# Side-chain swaps in a nanobody against a DUF4873 domain-containing protein

The nanobody covers a surface built mostly from β-strands on its target, a DUF4873 domain-containing protein from Actinomycetota. This surface mixes polar and charged side chains with valine, tyrosine and exposed backbone. All structures and binding outcomes here are computer predictions, not measurements.

Target sequence: MTETMTETYTGPVRVLLTDGAVLTTGQAQLEPDPETGSWRGTLQVLRGTAVAGKALVVDIEIPGGGKGRAQLVPVGEQGDRSYSKVIGLGSRPF

Starting nanobody: QVQLVESGGGSVQAGGSLRLSCAASGNTSIIARLGWFRQAPGKEREGVAALNAWFGTTYYADSVKGRFTVSLDNAKNTVYLQMNSLKPEDTALYYCAAKLPGLGRRPFLESQYDYWGQGTQVTVSA

A model of the two together, with the target as the first chain:
Amino acid sequence: MTETMTETYTGPVRVLLTDGAVLTTGQAQLEPDPETGSWRGTLQVLRGTAVAGKALVVDIEIPGGGKGRAQLVPVGEQGDRSYSKVIGLGSRPF
Amino acid sequence: QVQLVESGGGSVQAGGSLRLSCAASGNTSIIARLGWFRQAPGKEREGVAALNAWFGTTYYADSVKGRFTVSLDNAKNTVYLQMNSLKPEDTALYYCAAKLPGLGRRPFLESQYDYWGQGTQVTVSA
Repeated sequence: MTETMTETYTGPVRVLLTDGAVLTTGQAQLEPDPETGSWRGTLQVLRGTAVAGKALVVDIEIPGGGKGRAQLVPVGEQGDRSYSKVIGLGSRPF
Repeated sequence: QVQLVESGGGSVQAGGSLRLSCAASGNTSIIARLGWFRQAPGKEREGVAALNAWFGTTYYADSVKGRFTVSLDNAKNTVYLQMNSLKPEDTALYYCAAKLPGLGRRPFLESQYDYWGQGTQVTVSA
């Protein structure tokens, strides 16, 4: 099986302040952004966490992989989850 | 909760056009993907077109590429399916579906969609 799809990441992430402090963990779906050449995606975290409902610049870190800087843009909550857009600001972490 | 209501179905001659609408209401800001599916009599439901609601990426089944266009009007929380050059094989019940942000990335996998409309009938005569 050979796919011509662009490489993506789905799974757990750490969300860090830009000084390296871990704010929370969450679940993300990340992909290259063909319009900007950067990356983008979605993040869900539990309601009430430090990230939930906030517009922040953070680093997103994947297990065993790199870190990437992103803007989080909150979009809302459903059930016990808070959802944000992830807008990459440079190199992707995947 | 999200509610979806389709409209715009009807009967048309082959080669004609129709525009379907799907009005979303409720907690619509969290919808990550909107999809159109269809089910012809005696067949399994299949994906037709989908749109990433946050980033605008569109996806089309091979059978409709170049003929169908999906678009979103954010101000009205309404997704559209413009269907041109219709063929009798496009006859089906058309459903709108919405996916919350999550792990699934397959635009036409039904199990990844959280909310469904009741469908609108499209009939294309030879």

Residues are numbered sequentially along each chain, without an antibody numbering scheme. Every swap is in the nanobody, and each mutant is compared with the parent sequence, the best design up to that point.

## 1. F55S + T57A

With F55S + T57A, computed binding goes down sharply. In the parent's CDR2, Phe55 lies against the target's Arg40, Gly41 and Lys85, and Thr57 hydrogen-bonds to that arginine. The mutant lacks both the ring and the position 57 hydroxyl, and has no reliable modelled pose. The parent stays.

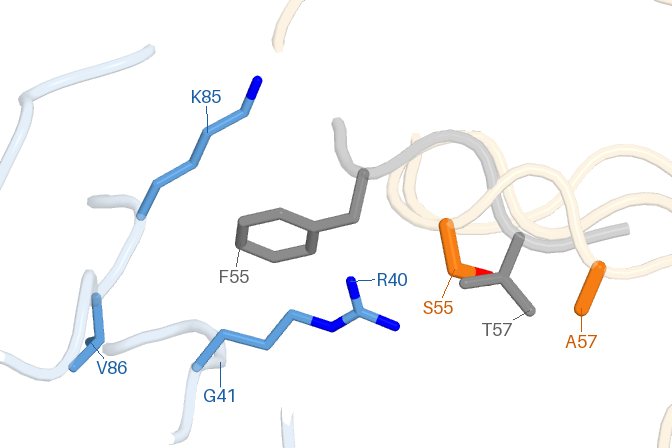
F55S + T57A near target Arg40, Gly41 and Lys85, with old side chains gray, new ones orange and target residues blue. Dashes in these pictures mark polar contacts in a single prediction; the description keeps to bonds found in a majority of the models.

## 2. P101L + L103N

The CDR3 mutant P101L + L103N is a much poorer predicted binder. Pro101 normally rests on the target's Tyr83, while Leu103 covers target Thr10 and bonds through its backbone to target Gln29. Losing proline's rigidity or leucine's nonpolar surface could be responsible, but the mutant's placement is too uncertain to tell.

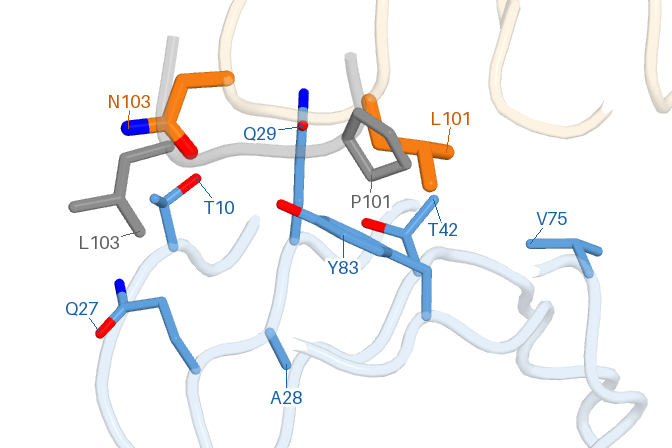
P101L + L103N near target Thr10, Gln29 and Tyr83.

## 3. I30S + G104N

I30S + G104N is predicted to bind far more weakly. Ile30 in CDR1 sits against the target's Gly76 and Gln78, and the backbone of Gly104 hydrogen-bonds to target Gln29. Serine offers much less nonpolar bulk and asparagine restricts the loop more than glycine, though no dependable pose shows which matters.

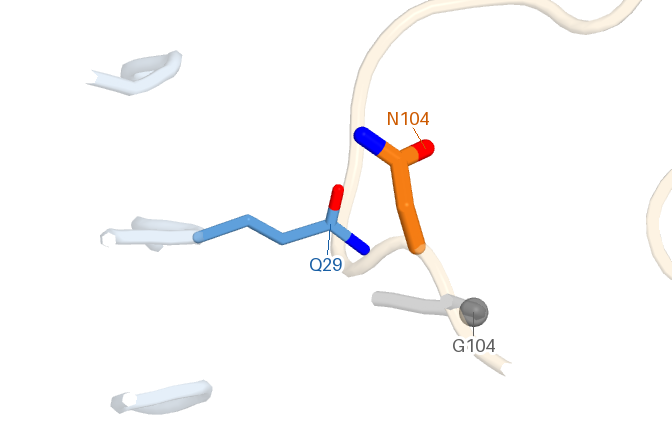
G104N beside target Gln29, with the mutant laid onto the earlier design's pose.

## 4. G104D

G104D leaves computed binding about level, and the parent is retained. Asp104 only grazes the target's Gln29 where glycine made a backbone hydrogen bond, and the nanobody's Tyr115 loses its bond to target Gln78. Tolerance of an asparagine-sized residue here points tentatively to I30S as the costly swap in mutant 3.

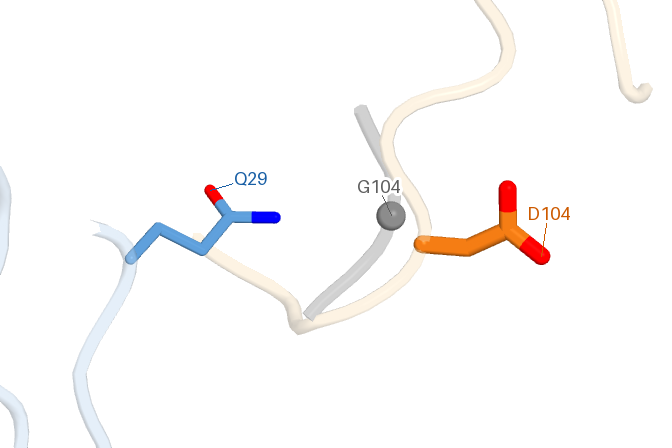
G104D beside target Gln29.

## 5. T57S + R105G

Predicted binding is essentially unchanged by T57S + R105G, which is not adopted. Ser57 keeps the hydrogen bond to the target's Arg40. Gly105, however, gives up everything Arg105 does on the target: contact with Thr8 and Gln29, hydrogen bonds to Thr10 and the backbone of Tyr9 and Leu30, and a salt bridge with Glu31. The contacts do not explain why this costs so little.

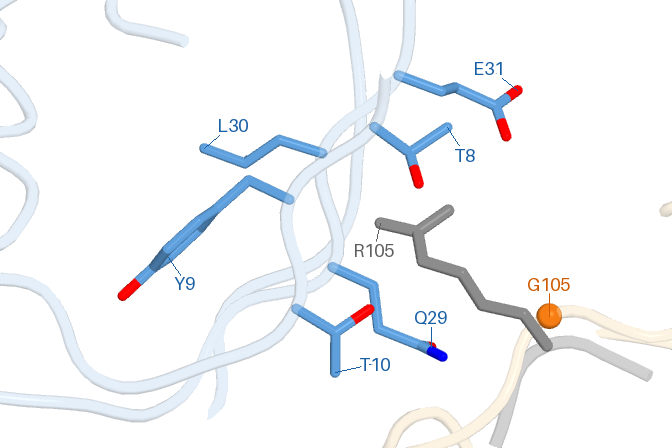
R105G near target Thr8, Tyr9, Thr10, Gln29, Leu30 and Glu31.

## 6. S29D + L100W

S29D + L100W is expected to hurt binding badly. The parent's Ser29 hydrogen-bonds to the backbone of target Val75, and its Leu100 leans on target Gln78. Aspartate cannot donate a bond as serine does, and tryptophan may be too large, but both ideas are inferences without a trustworthy pose.

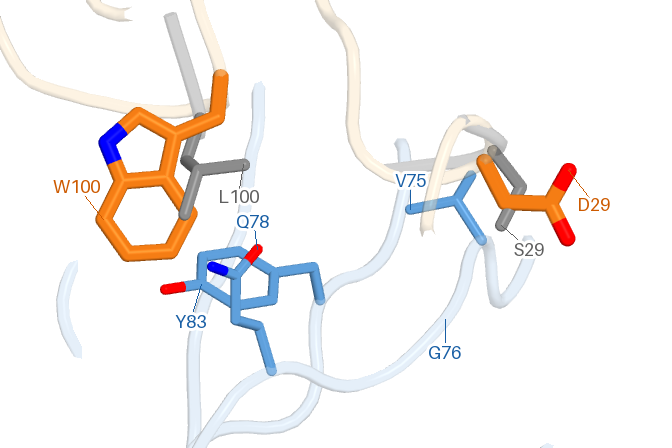
S29D + L100W near target Val75, Gly76, Gln78 and Tyr83.

## 7. L100R

L100R is predicted to bind more weakly. The leucine beside the target's Gln78 becomes a long, positively charged side chain, and the complex is no longer modelled with confidence. The charge may be hard to accommodate there.

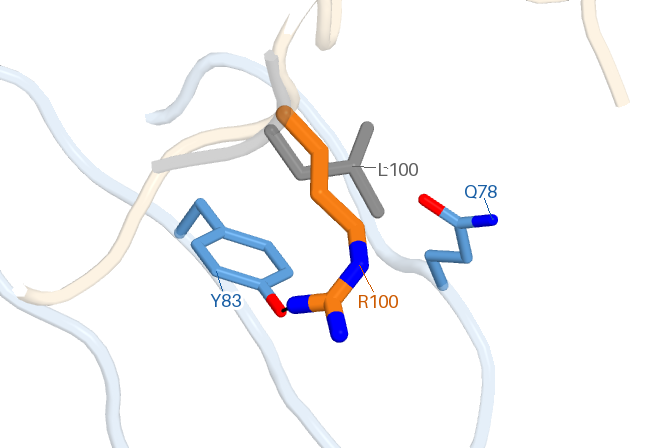
L100R near target Gln78 and Tyr83.

## 8. S29A + I30M

Computed binding falls with S29A + I30M. Alanine removes the hydroxyl that reaches the target's Val75 backbone, and flexible methionine replaces the branched isoleucine against target Gly76 and Gln78. Either could loosen CDR1, and the mutant's pose is uncertain. The starting design remains the parent.

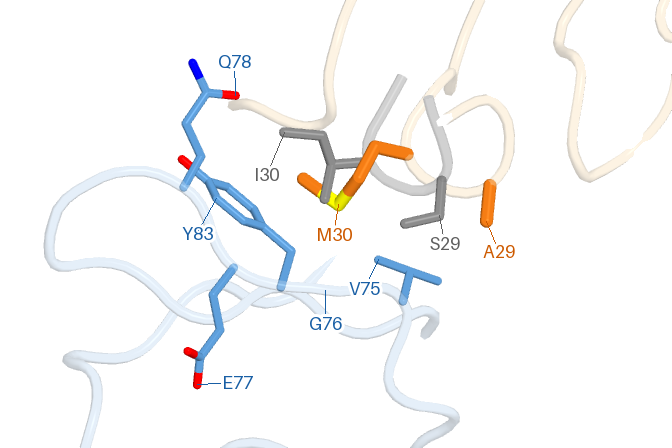
S29A + I30M along target Val75 to Gln78 and Tyr83.

## 9. A32V + F55W

A32V + F55W is predicted to bind far more tightly and becomes the parent sequence. Val32 brushes the target's Thr42, where alanine made no lasting contact. Trp55 meets the same target residues as phenylalanine: Arg40, Gly41 and Lys85. Its broader ring plausibly covers the glycine and the two long side chains better, although the swaps are not tested separately. The gain comes despite Leu103 easing off target Thr10 and Gly104 losing its bond to target Gln29.

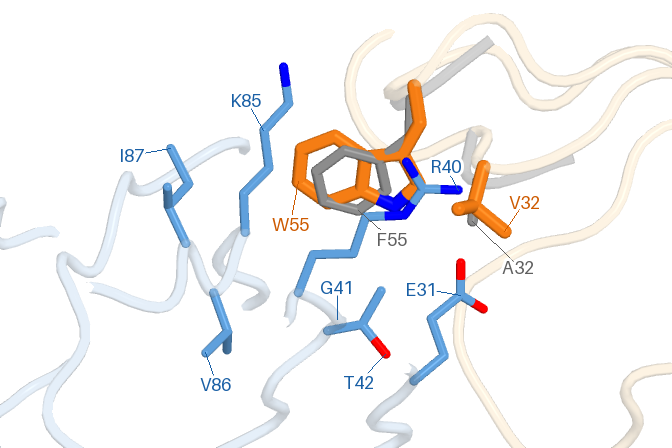
A32V + F55W near target Arg40, Gly41, Thr42 and Lys85.

## 10. W54G + R105Y

W54G + R105Y lowers computed binding steeply and yields no credible pose. Glycine removes the ring that spans the target's Thr42, Val75, Ser84 and Lys85, and tyrosine cannot form the salt bridge with target Glu31. Because mutant 5 tolerates losing Arg105, the missing tryptophan is the likelier cause, though tyrosine's bulk may contribute.

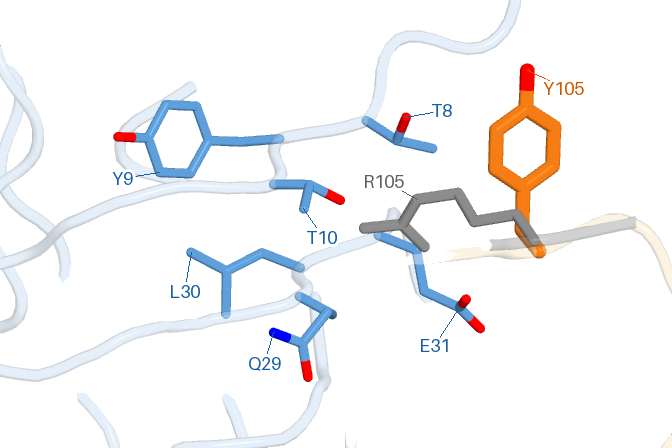
R105Y near target Thr8, Thr10 and Glu31, with the mutant laid onto the earlier design's pose.

## 11. L100F

L100F makes no clear difference to predicted binding, so leucine stays. Phe100 presses on the target's Gln78, which Leu100 now only skims. Meanwhile, the nanobody's Ile30 trades target Val75 and Gln78 for Glu77, and Thr57 loses its bond to target Arg40. These changes may cancel out.

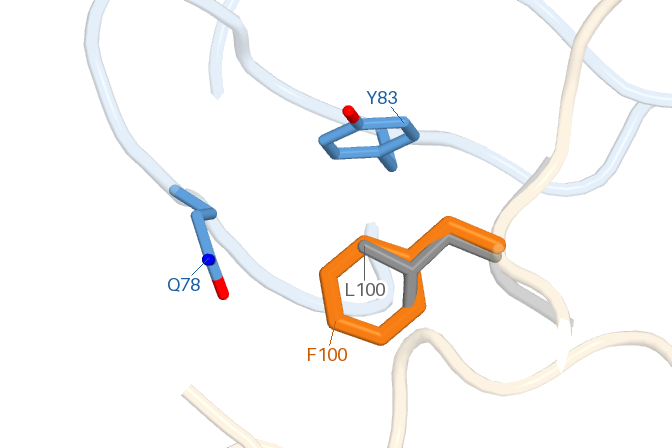
L100F near target Gln78 and Tyr83.

## 12. V32W + W54N

V32W + W54N is a far poorer predicted binder, with no settled pose. Asparagine cannot match the surface that Trp54 lays across the target's Thr42, Val75, Ser84 and Lys85. A tryptophan at position 32, where valine just reaches target Thr42, does not make up for it and may crowd the site.

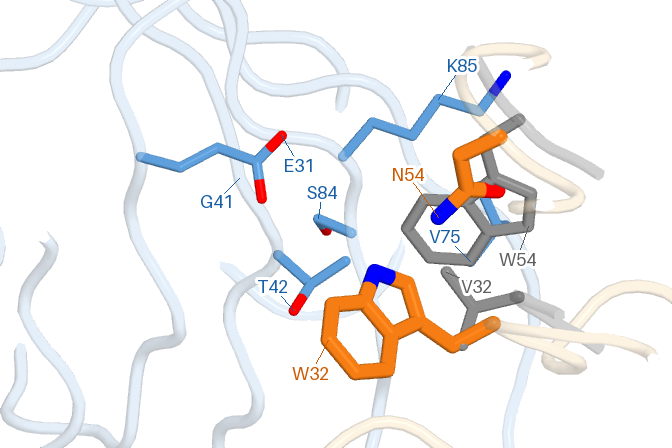
V32W + W54N near target Thr42, Val75, Ser84 and Lys85.

## 13. N27G + R105M

N27G + R105M is expected to weaken binding greatly. Gly27 loses asparagine's hydrogen bonds to the target's Glu77 backbone and Gln78, and the nanobody's Gln1 also releases Gln78. Met105 retains contact with target Thr8 but none of arginine's polar bonds, while Leu103 settles back on target Thr10. Mutant 5 suggests that Asn27 is the greater loss, though it has a different parent.

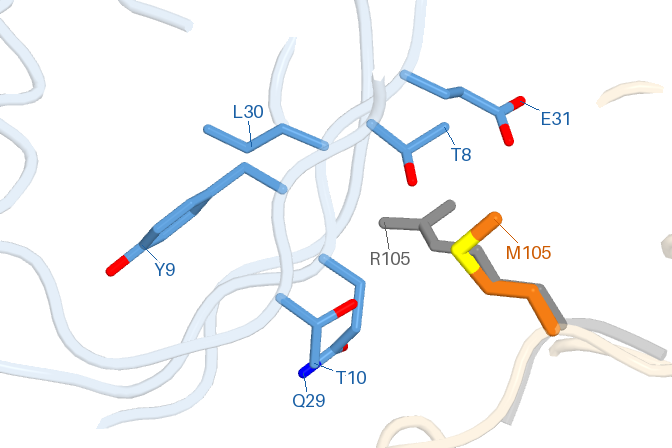
R105M near target Thr8, Tyr9, Thr10, Leu30 and Glu31.

## 14. P101D

P101D alone sends computed binding far down. Pro101 in this parent fits against the target's Thr42 and Tyr83. Aspartate probably puts a charge where a nonpolar ring suits and frees the CDR3 backbone, but no firm pose is available to confirm this.

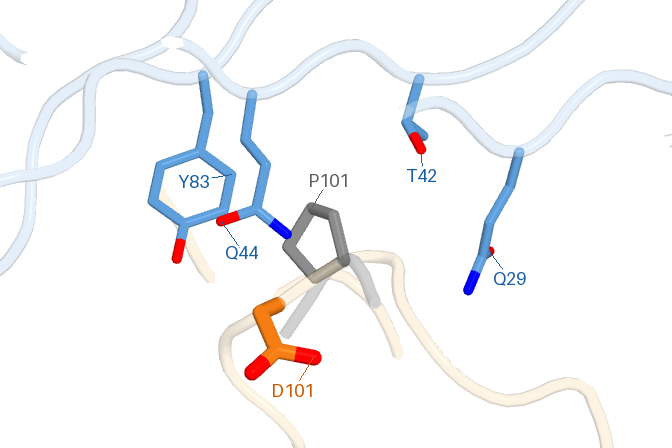
P101D near target Gln29, Thr42, Gln44 and Tyr83.

## 15. L103F

L103F is a better predicted binder and is carried forward. Leucine makes only glancing contact with the target's Thr10, and phenylalanine lightly touches both Thr10 and Gln29, while the nanobody's Thr57 loses its bond to target Arg40. A flat ring may cover this strand surface better, but such light contacts explain the gain only in part.

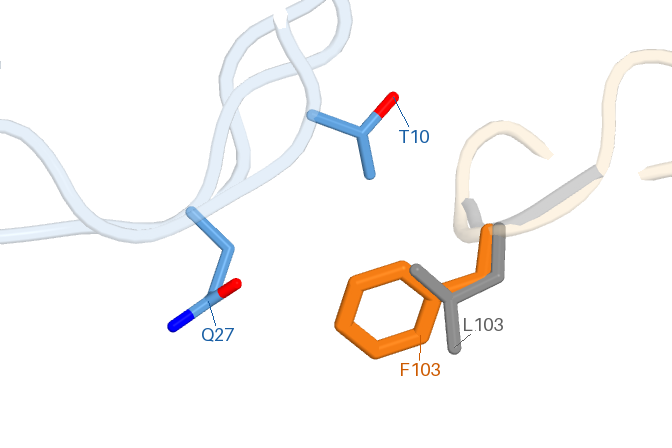
L103F near target Thr10 and Gln27.

## 16. N27H + P101I

With N27H + P101I, predicted binding is much weaker. His27 merely grazes the target's Glu77, without either of asparagine's hydrogen bonds, and Ile101 keeps target Tyr83 but loses Thr42. The nanobody's Ser29 and Ile30 both let go of target Val75, and Ile30 also leaves Tyr83. New contacts from its Thr57, Leu100 and Phe103 apparently cannot offset the looser CDR1.

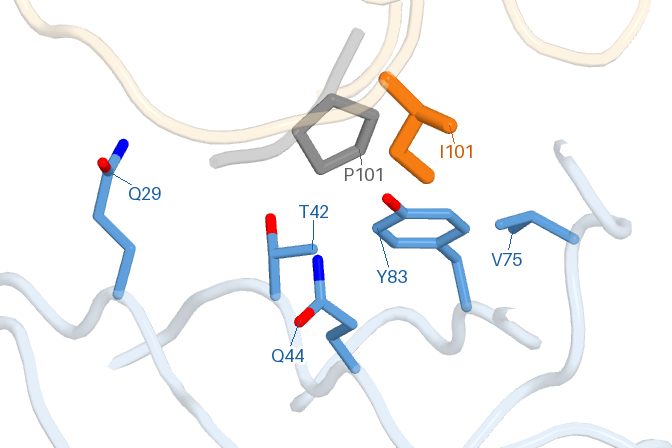
P101I near target Thr42, Val75 and Tyr83.

## 17. L100I + Q112E

L100I + Q112E is expected to help binding, and both swaps enter the parent sequence. Ile100 touches the target's Gln78 and Tyr83 as lightly as leucine does, and neither residue at position 112 makes sustained contact. The nanobody's Arg105 gains a hydrogen bond to target Thr8. A subtle change in CDR3 shape is possible, but the contacts credit neither swap.

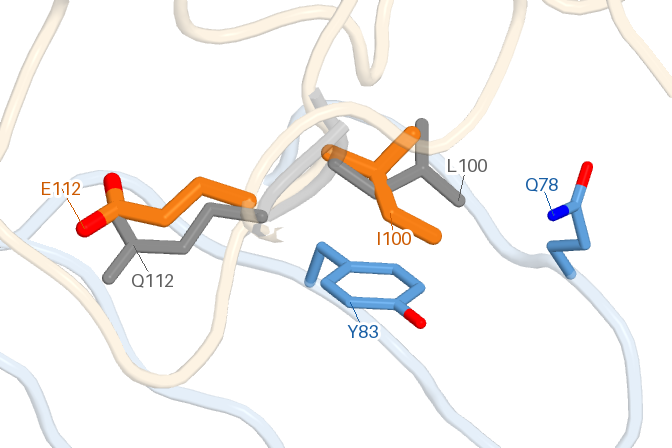
L100I + Q112E with target Gln78 and Tyr83.

## 18. F103L + Y115L

Computed binding drops heavily with F103L + Y115L. Phe103 now lies firmly on the target's Thr10, which leucine hardly reaches. Leu115 lacks tyrosine's hydrogen bond to target Gln78, and the nanobody's Gln1 loses its own. Undoing L103F probably contributes, but the share of each swap is unknown.

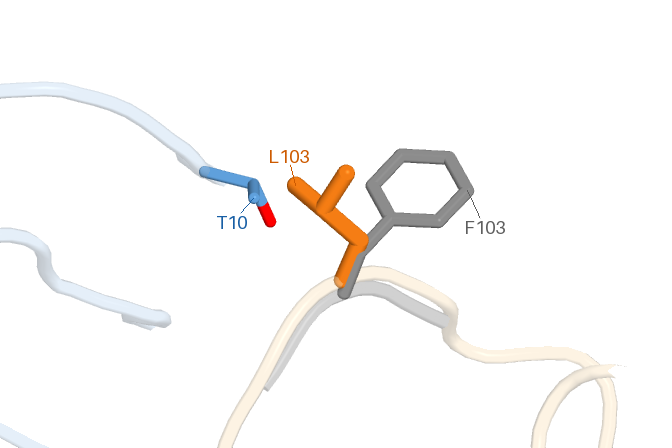
F103L beside target Thr10.

## 19. I30L + W55F

I30L + W55F is predicted to bind much more weakly and is not kept. Leu30 holds the target's Val75 and Gly76 but loses Gln78 and Tyr83, and Phe55 holds target Arg40 and Lys85 but loses Gly41. The nanobody's Asn27 and Trp54 also shed contacts with target Glu77 and Ser84, respectively, although Phe103 gains target Gln27. Even conservative swaps appear to disturb this fit.

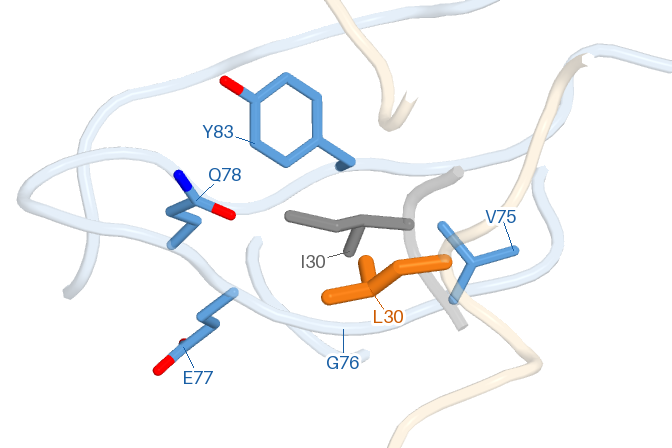
I30L along target Val75 to Gln78 and Tyr83.

## What the predictions favor on this target

The best design is mutant 17, which carries A32V + F55W + L100I + L103F + Q112E. Its interface is modelled with confidence, and it is a far better predicted binder than the start.

Final nanobody: QVQLVESGGGSVQAGGSLRLSCAASGNTSIIVRLGWFRQAPGKEREGVAALNAWWGTTYYADSVKGRFTVSLDNAKNTVYLQMNSLKPEDTALYYCAAKIPGFGRRPFLESEYDYWGQGTQVTVSA

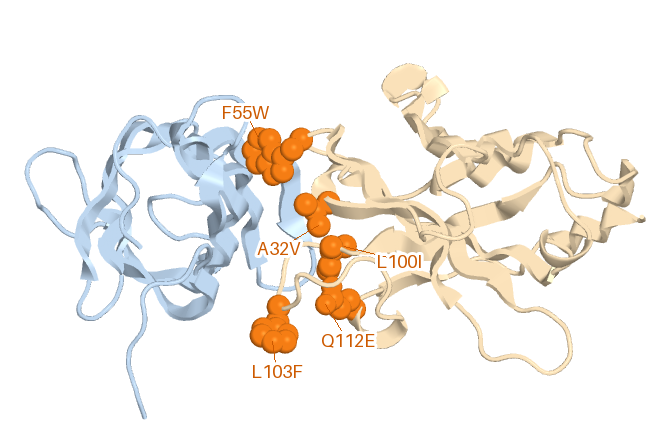
The whole final complex, with the target pale blue, the nanobody pale orange and side chains that differ from the start as orange spheres.

The predictions favor large aromatic rings in CDR2: Trp54 over the target's Thr42, Val75, Ser84 and Lys85, and Trp55 over its Arg40, Gly41 and Lys85. In CDR1, they favor Asn27 and Ser29 hydrogen-bonding to the target strand from Val75 to Gln78, with branched Ile30 alongside. Most of this evidence comes from paired swaps, so individual contributions remain inferred.

In CDR3, single swaps support proline over aspartate at 101, against target Thr42 and Tyr83, and phenylalanine over leucine at 103, by target Thr10. Position 100 suits a medium-sized nonpolar residue. Arg105 bonds extensively, yet one mutant loses it with little predicted cost, and the hydrogen bonds from Thr57, Gly104 and Tyr115 can each lapse without a predicted fall in binding.

The changes to avoid, on these predictions, are shrinking the CDR2 rings, removing the CDR1 hydrogen bonds, replacing Ile30, and placing arginine at 100 or aspartate at 101.